# A helix against a fasciclin domain

A tyrosine stands out on the target, a bacterial fasciclin domain-containing protein, offering its aromatic ring beside a patch of aliphatic side chains fringed with charges. Our binder is a 66-residue miniprotein that lays its second helix across this mostly helical surface.

Target sequence: MDQSRSTPGTEAVRNNPTGPARNIVDTAIAAGNFTIFAAGLKAAGLTDEFAAKGPFTVFAPTDEAFKKLPSGAYDALLRDSAKLKAVLKYHVVSGHYMAKDVKSGEVMTQQGSTLTITGSPADMRVNGARVTKPDLAATNGIIHAIDAVILPKNWQLLAAAA

Starting binder: SLEQELADVKAERKRYKAGYLRKIRYMKENGAPEDDIKLARILYRLMMIGYAIMIRELEEKIAAQQ

Backbone model:
């Protein structure tokens, strides 16, 4: 019995398997290089929201991207779930945006402040972090891998959204 | 039952912690790069936070049955 699929999975034929088979959270886990980001979503209590709702565009830092965070930033995020939740939501935008559709400029995040997109679809940057692998499709959105964790301004003062 | 779910999550946490401690010992004994050890610790701390949230939520649901 596969616990990652619900019992109603007997209708899998009607849900044509030629498209994405996994939601954003499961897609990030299956890719294998977003393990810190996925554990962060769990630690922040965000997995159900980002697995079931949408559509979302997620700028997901790779495990290598997390190596670039200063140790003080880790300590602050690990000690305060409100800050962790806010920072993770900052990586998520409402809507389904393939790299070709993303325009330079400011985009509102799920955290409530904007991020800045620059460059071209082939060399897209989000707050200066480079998109290293765009257009990872999921059932409820799209994941773009980024090479650094992005942080909203004054993130150390943030509280969890209610 | 909620009590069984709580026990299951606690058992999973205990197994994860034991696996983590073995992994860290192995990495240190085999000279793993410091950055790899750092990432393993970060992942462990995030997983423990996740378990703590799950346990707290189950305990609150159980108390609400009272």
């Amino acid at each position: 019995m596969d616990q990652s699929r619900s019992t109603p999975g007997t209708e899998a034929v009607r849900n044509n398997p030629t498209g994405p088979a996994r939601n954003i959270v499961d897609t990030a886990i299956a890719a294998g290089n977003f393990t810190i980001f996925a554990a962060g979503l769990k630690a922040a209590g965000l997995t159900d929201e980002f697995a079931a709702k949408g559509p979302f565009t997620v700028f997901a830092p790779t495990d290598e991207a997390f190596k670039k965070l200063p140790s003080g930033a880790y300590d602050a995020l690990l000690r305060d779930s409100a800050k962790l939740k806010a920072v993770l939501k900052y990586h998520v935008v409402s809507g389904h945006y393939m790299a070709k559709d993303v325009k330079s400029g400011e985009v509102m995040t799920q955290q409530g402040s904007t991020l800045t997109i620059t460059g071209s679809p082939a060399d897209m940057r989000v707050n200066g972090a480079r998109v290293t692998k765009p257009d990872l499709a999921a059932t409820n959105g799209i994941i773009h891998a980024i090479d650094a964790v992005i942080l909203p301004k004054n993130w150390q003062l943030l509280a969890a959204a209610a | 039952s909620l009590e069984q779910e709580l026990a299951d999550v606690k058992a999973e946490r205990k197994r994860y912690k034991a696996g983590y401690l073995r992994k860290i010992r192995y990495m240190k004994e085999n000279g793993a790069p410091e950055d790899d050890i750092k990432l393993a610790r970060i992942l462990y701390r995030l997983m423990m936070i996740g378990y703590a949230i799950m346990i707290r939520e189950l305990e609150e649901k159980i108390a609400a049955q009272q």

All structures here are predicted, and each change in binding reflects a model's assessment of the interface, with nothing measured.

At the start, binder I42 meets that tyrosine, target Y74, along with target I36. Binder L46 covers target A39, G40 and L78, while binder D36 and R45 form salt bridges with target K67 and D75, respectively. Each round makes one or more swaps in the binder and is compared with the baseline, the best design so far.

## The middle of the contact helix

Round 1 combines L46M and R56K, and the modelled interaction gets weaker. Binder L46 rests on target A39, G40 and L78, whereas R56, farther along the helix, has no steady partner. The variant cannot be placed reliably. Flexible methionine may fit the patch less well than leucine, but the two swaps are not separated.

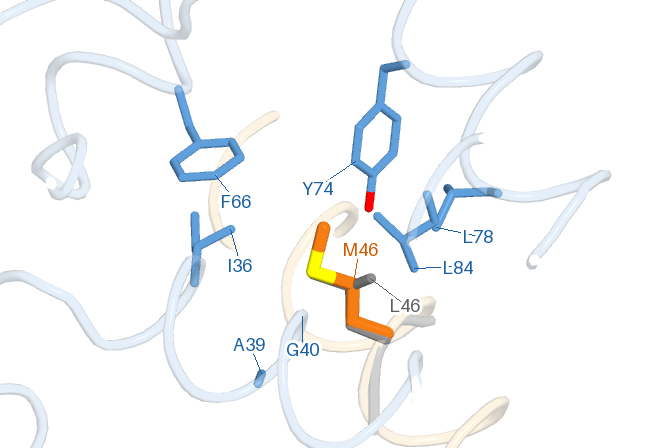
L46M near target A39, G40 and L78, with the old side chain in gray, the new one in orange and target residues in blue. Here and below, any dashes link polar atoms that lie close in one sampled model; the text counts only contacts that most of the models share.

Round 2 pairs L39V with R45Q, which also weakens the modelled interaction. In the baseline, binder L39 lies against target K67, and binder R45 pairs with target D75 while touching L78. Valine shortens one side chain and glutamine removes the other's charge. Either could matter, and there is no dependable bound structure to tell us which.

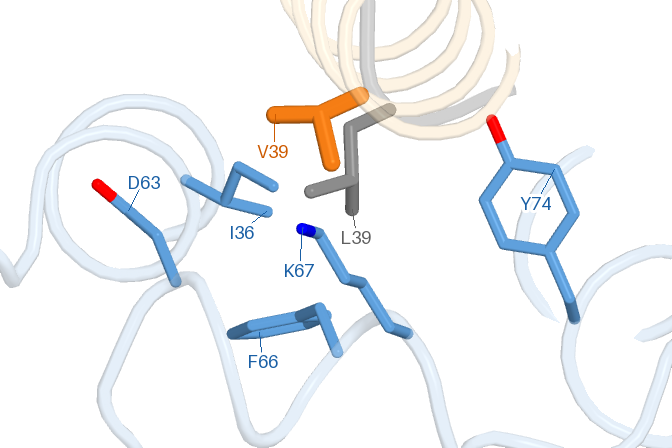
L39V beside target I36, D63, F66 and K67.

In round 3, I42L makes the modelled interaction much stronger. Leucine keeps the contacts with target I36 and Y74 and adds L78. The two side chains are isomers, but leucine branches one carbon farther from the backbone, which probably carries its bulk closer to L78 and also suits a helix better. I42L joins the baseline.

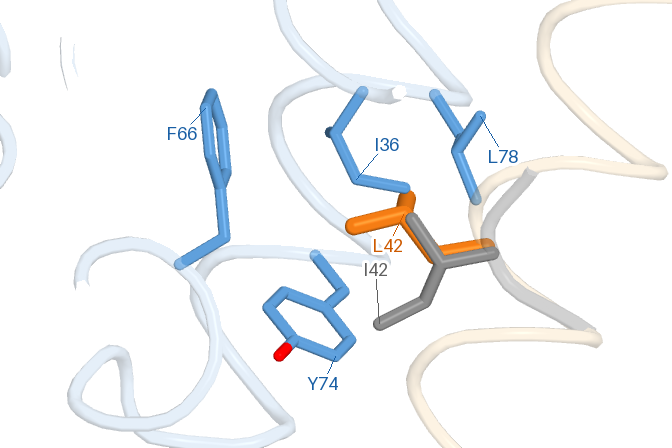
I42L among target I36, F66, Y74 and L78.

Round 4 tries L39Y, and the modelled interaction becomes much weaker. In the new baseline, binder L39 nestles among target I36, D63, F66 and K67. With tyrosine, no trustworthy arrangement emerges. A rigid ring with a polar tip may simply not fit the space that leucine occupies.

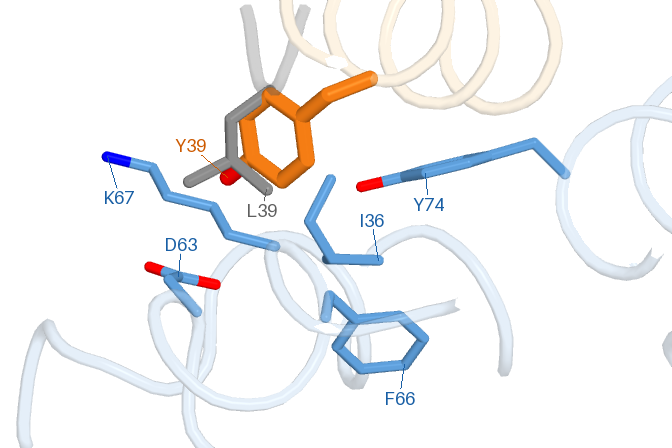
L39Y with target I36, D63, F66 and K67.

With K38D and L43I in round 5, the modelled interaction weakens sharply. Binder K38 only grazes target S71 and Y74, while binder L43 sits against target T35 and I36. The variant's placement is uncertain. One swap reverses a charge and the other moves a branch next to the backbone, so we cannot assign the loss to either.

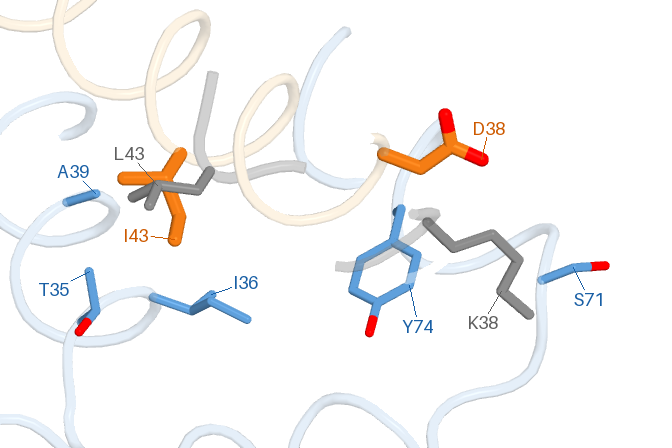
L43I and K38D near target T35, I36, S71 and Y74.

Round 6 makes the single swap L43S, giving a much weaker modelled interaction. Serine only brushes target T35, I36 and A39, and the bridge from binder R45 to target D75 disappears. A new contact between binder M47 and target K42 does not compensate. Position 43 seems to need enough nonpolar bulk to cover its part of the target.

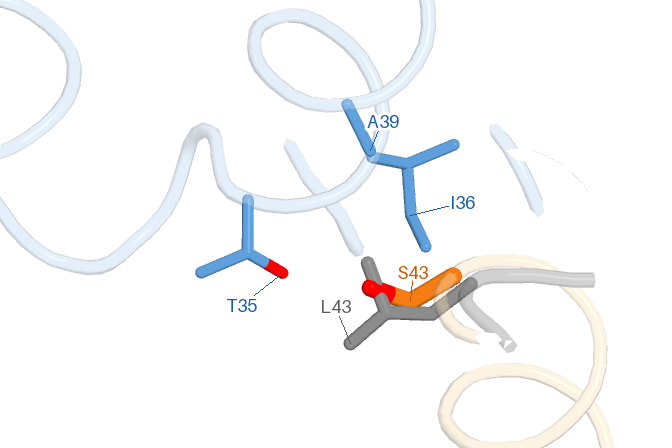
L43S facing target T35, I36 and A39.

## The flanks of the interface

Round 7 brings K38R and M54E, and the modelled interaction gets stronger. Binder R38 settles against target Y74, which lysine only skimmed. At the other end of the site, binder E54 turns methionine's contact with target K42 into a salt bridge. Arginine's flat, charged head suits aromatic rings and glutamate complements lysine, so either or both may help. Both are carried forward.

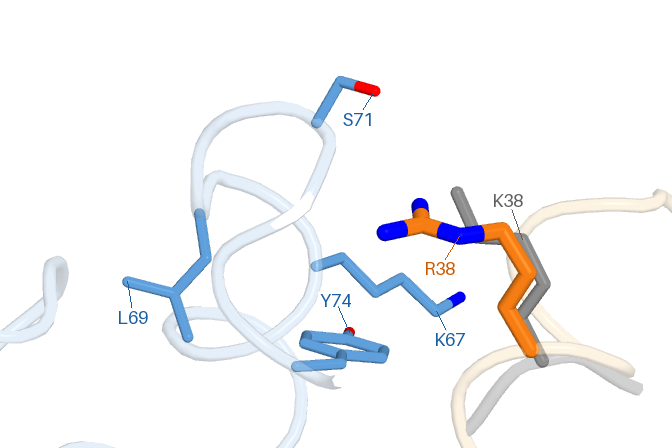
K38R beside target K67, S71 and Y74.

D36W, in round 8, leaves the modelled interaction much weaker. Tryptophan still touches target K67 but cannot make aspartate's salt bridge, and binder D8 now lies near the like-charged target D2. The likely lesson is that K67 is better met with a negative charge than with a large ring.

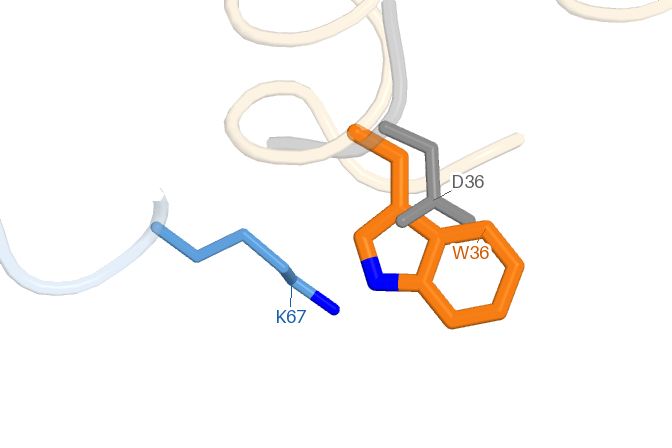
D36W next to target K67.

Round 9 tests Y51Q, and the modelled interaction weakens. Both the old and the new side chain make only glancing contact with target K42, so the contacts do not explain the loss. The baseline keeps Y51.

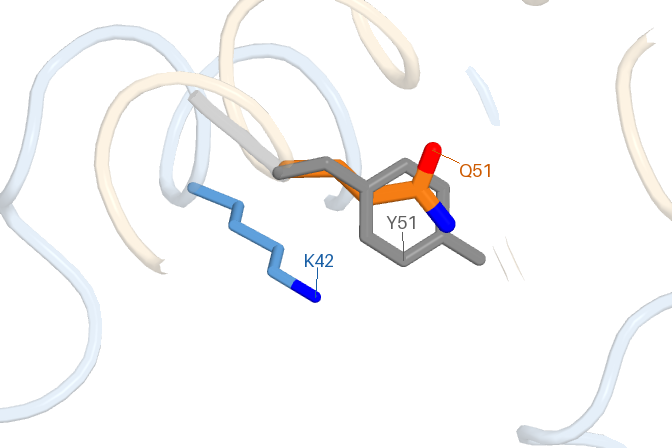
Y51Q next to target K42.

In round 10, D35Y yields a weaker modelled interaction. Tyrosine leans on target K67, which aspartate hardly reached, but binder L39 loses its contact with target D63. Added bulk at the edge may disturb the seating of the leucine one turn along.

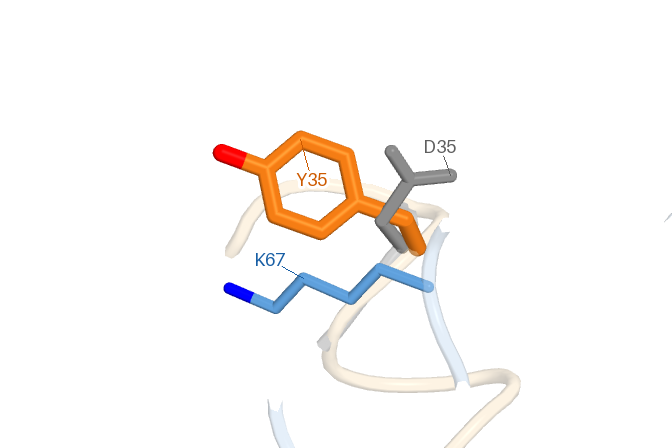
D35Y alongside target K67.

Round 11 introduces I53L, strengthening the modelled interaction. Isoleucine's firm contact with target A43 gives way to light touches on target K42, A43, A44 and the loop residue G45. Meanwhile, binder M47 and Y51 both settle against target K42. The benefit may therefore come from how the neighbours sit more than from leucine's own contacts. I53L enters the baseline.

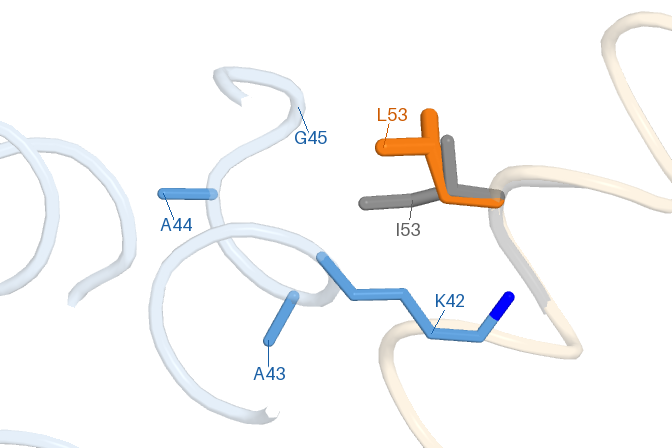
I53L near target K42, A43, A44 and G45.

After R38Q in round 12, the modelled interaction is essentially unchanged. In this baseline binder R38 only skims target Y74, and glutamine does the same. Binder D36 also comes near the like-charged target E64, without evident net cost. A positive charge at position 38 appears dispensable here, though the baseline retains arginine.

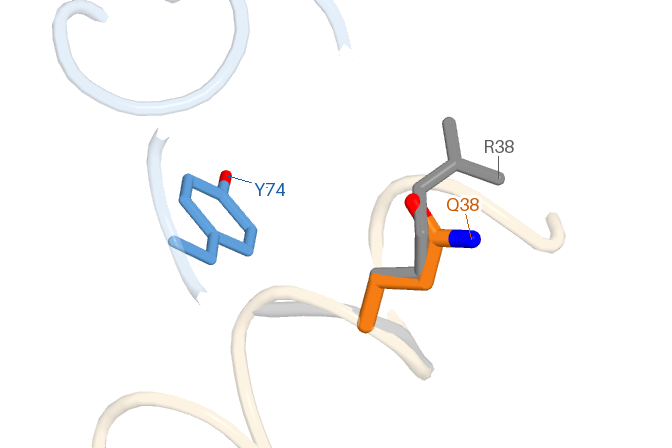
R38Q beside target Y74.

Round 13 tries R38Y, and the modelled interaction gets weaker. The new ring makes fuller contact with target Y74, but binder L39 loses target D63 and binder R45 loses its bridge to target D75. As with D35Y, a gain at the rim seems to be paid for elsewhere.

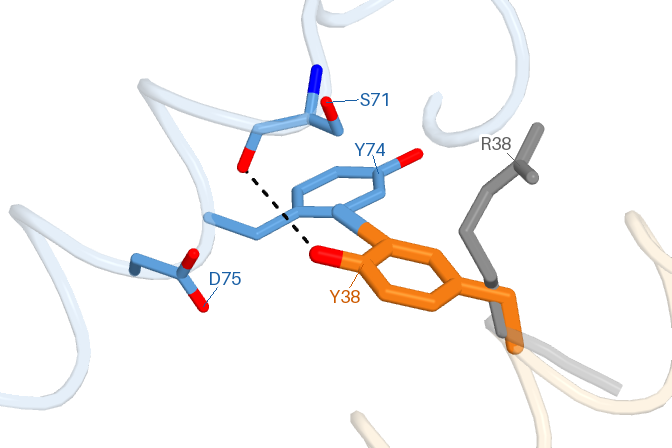
R38Y with target S71, Y74 and D75.

## The leucine cluster

Round 14 combines L39M and L43D, and the modelled interaction is far weaker. Methionine retains target I36, F66 and K67 but loses D63. Aspartate, like serine before it, scarcely reaches target T35, I36 and A39. A short, charged side chain is a plausible liability on this largely nonpolar surface, although L39M may share the blame.

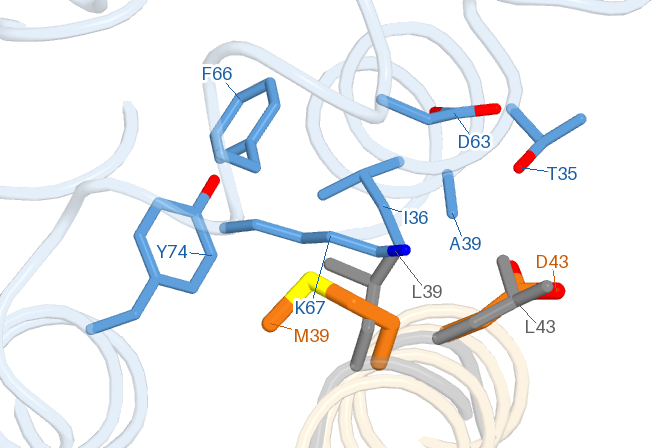
L39M and L43D across from target T35, I36, D63, F66 and K67.

In round 15, L46P greatly weakens the modelled interaction. Leucine spans target A39, G40, A43, L78 and L84, of which proline keeps only A39 and L78. Binder L42 also loses target L78, although binder I49 gains it. The target's small alanines and glycine presumably leave room for a projecting side chain. Proline reaches less far and, lacking a backbone amide hydrogen, may also distort the helix.

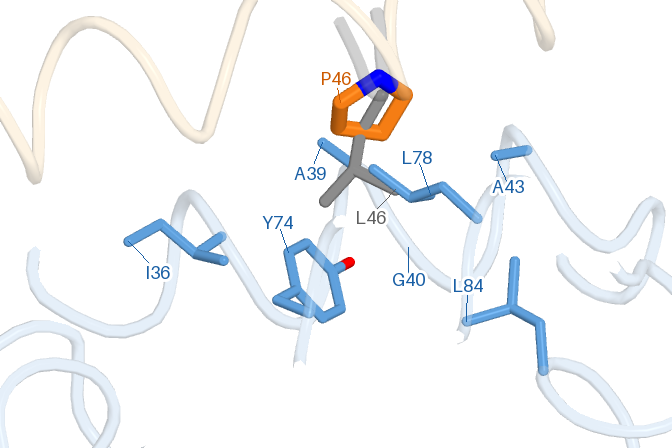
L46P over target A39, G40, A43, L78 and L84.

Round 16 makes L42F, and the modelled interaction holds about level. Phenylalanine keeps target I36, Y74 and L78 and adds F66, while binder I49 picks up target L78. Leucine and phenylalanine both reach L78, which the original isoleucine did not, suggesting that this reach matters more than further bulk. L42 stays in the baseline.

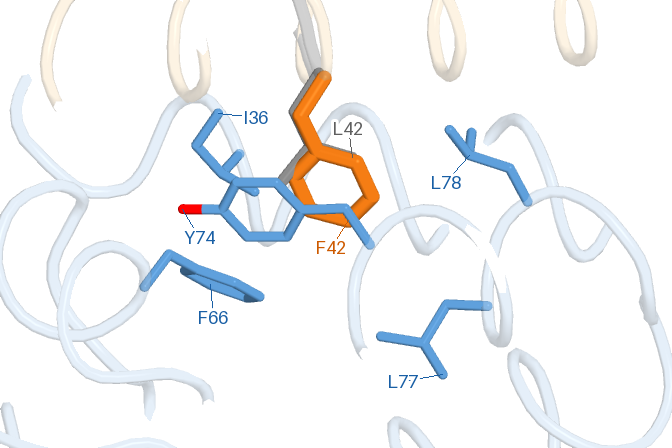
L42F among target I36, F66, Y74 and L78.

With L39K in round 17, the modelled interaction gets much weaker. Leucine's seat among target I36, D63, F66 and K67 gives way to a complex too uncertain to interpret. Lysine could in principle pair with D63, but it would also bring charge close to K67 and the nonpolar residues, which may be the greater cost.

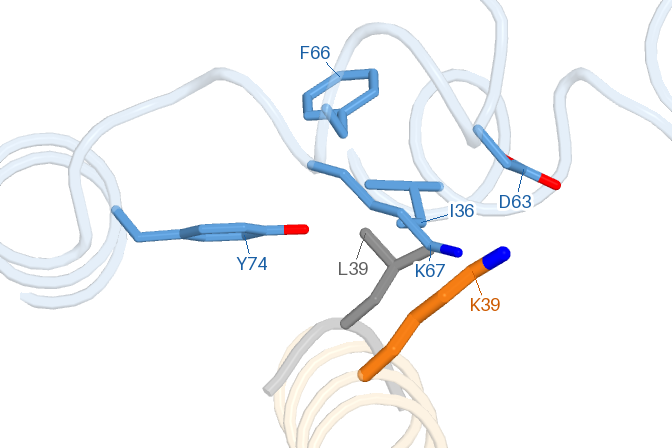
L39K near target I36, D63, F66 and K67.

Round 18 tests L39W, and a much weaker modelled interaction results. Tryptophan keeps target I36, F66 and K67 and trades D63 for Y74. Around it, binder D36 loses its bridge to target K67, and binder L42 loses target I36. The large ring appears to displace its neighbours, consistent with the outcome for tyrosine.

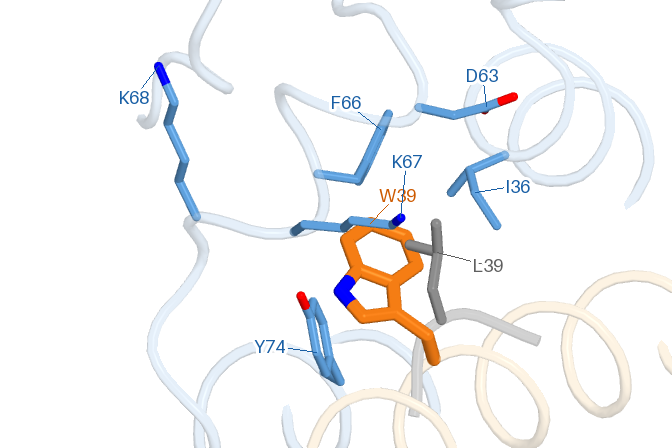
L39W amid target I36, D63, F66, K67 and Y74.

## The interface as a whole

The best design is the baseline set in round 11, carrying K38R, I42L, I53L and M54E. Its modelled interaction is much stronger than that of the starting binder, and its interface is predicted with confidence.

Final binder: SLEQELADVKAERKRYKAGYLRKIRYMKENGAPEDDIRLARLLYRLMMIGYALEIRELEEKIAAQQ

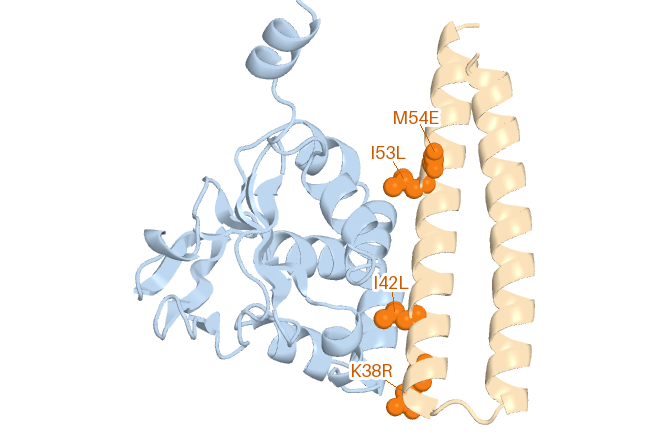
The final complex, with the target in pale blue, the binder in pale orange and side chains that differ from the start as orange spheres.

The predictions favor a helix with a nonpolar core at binder positions 39, 42, 43 and 46. Leucine suits position 39, beside target I36 and F66, position 43, over target T35 and I36, and position 46, over target A39 and G40. Position 42 does best with a side chain that reaches target L78 as well as Y74, whether leucine or phenylalanine.

Around that core, the favored design matches charges: binder D36 with target K67, binder R45 with target D75, and binder E54 with target K42. Only D36 is tested by a swap of its own. The predictions also prefer tyrosine to glutamine at binder position 51 and leucine to isoleucine at 53, while 38 accepts arginine or glutamine.

They disfavor aromatic rings or lysine at binder position 39, small polar side chains at 43, and proline at 46. Rings at 35, 36 and 38 are also best avoided: each one tried touches the target, but costs an existing contact or salt bridge and weakens the modelled interaction.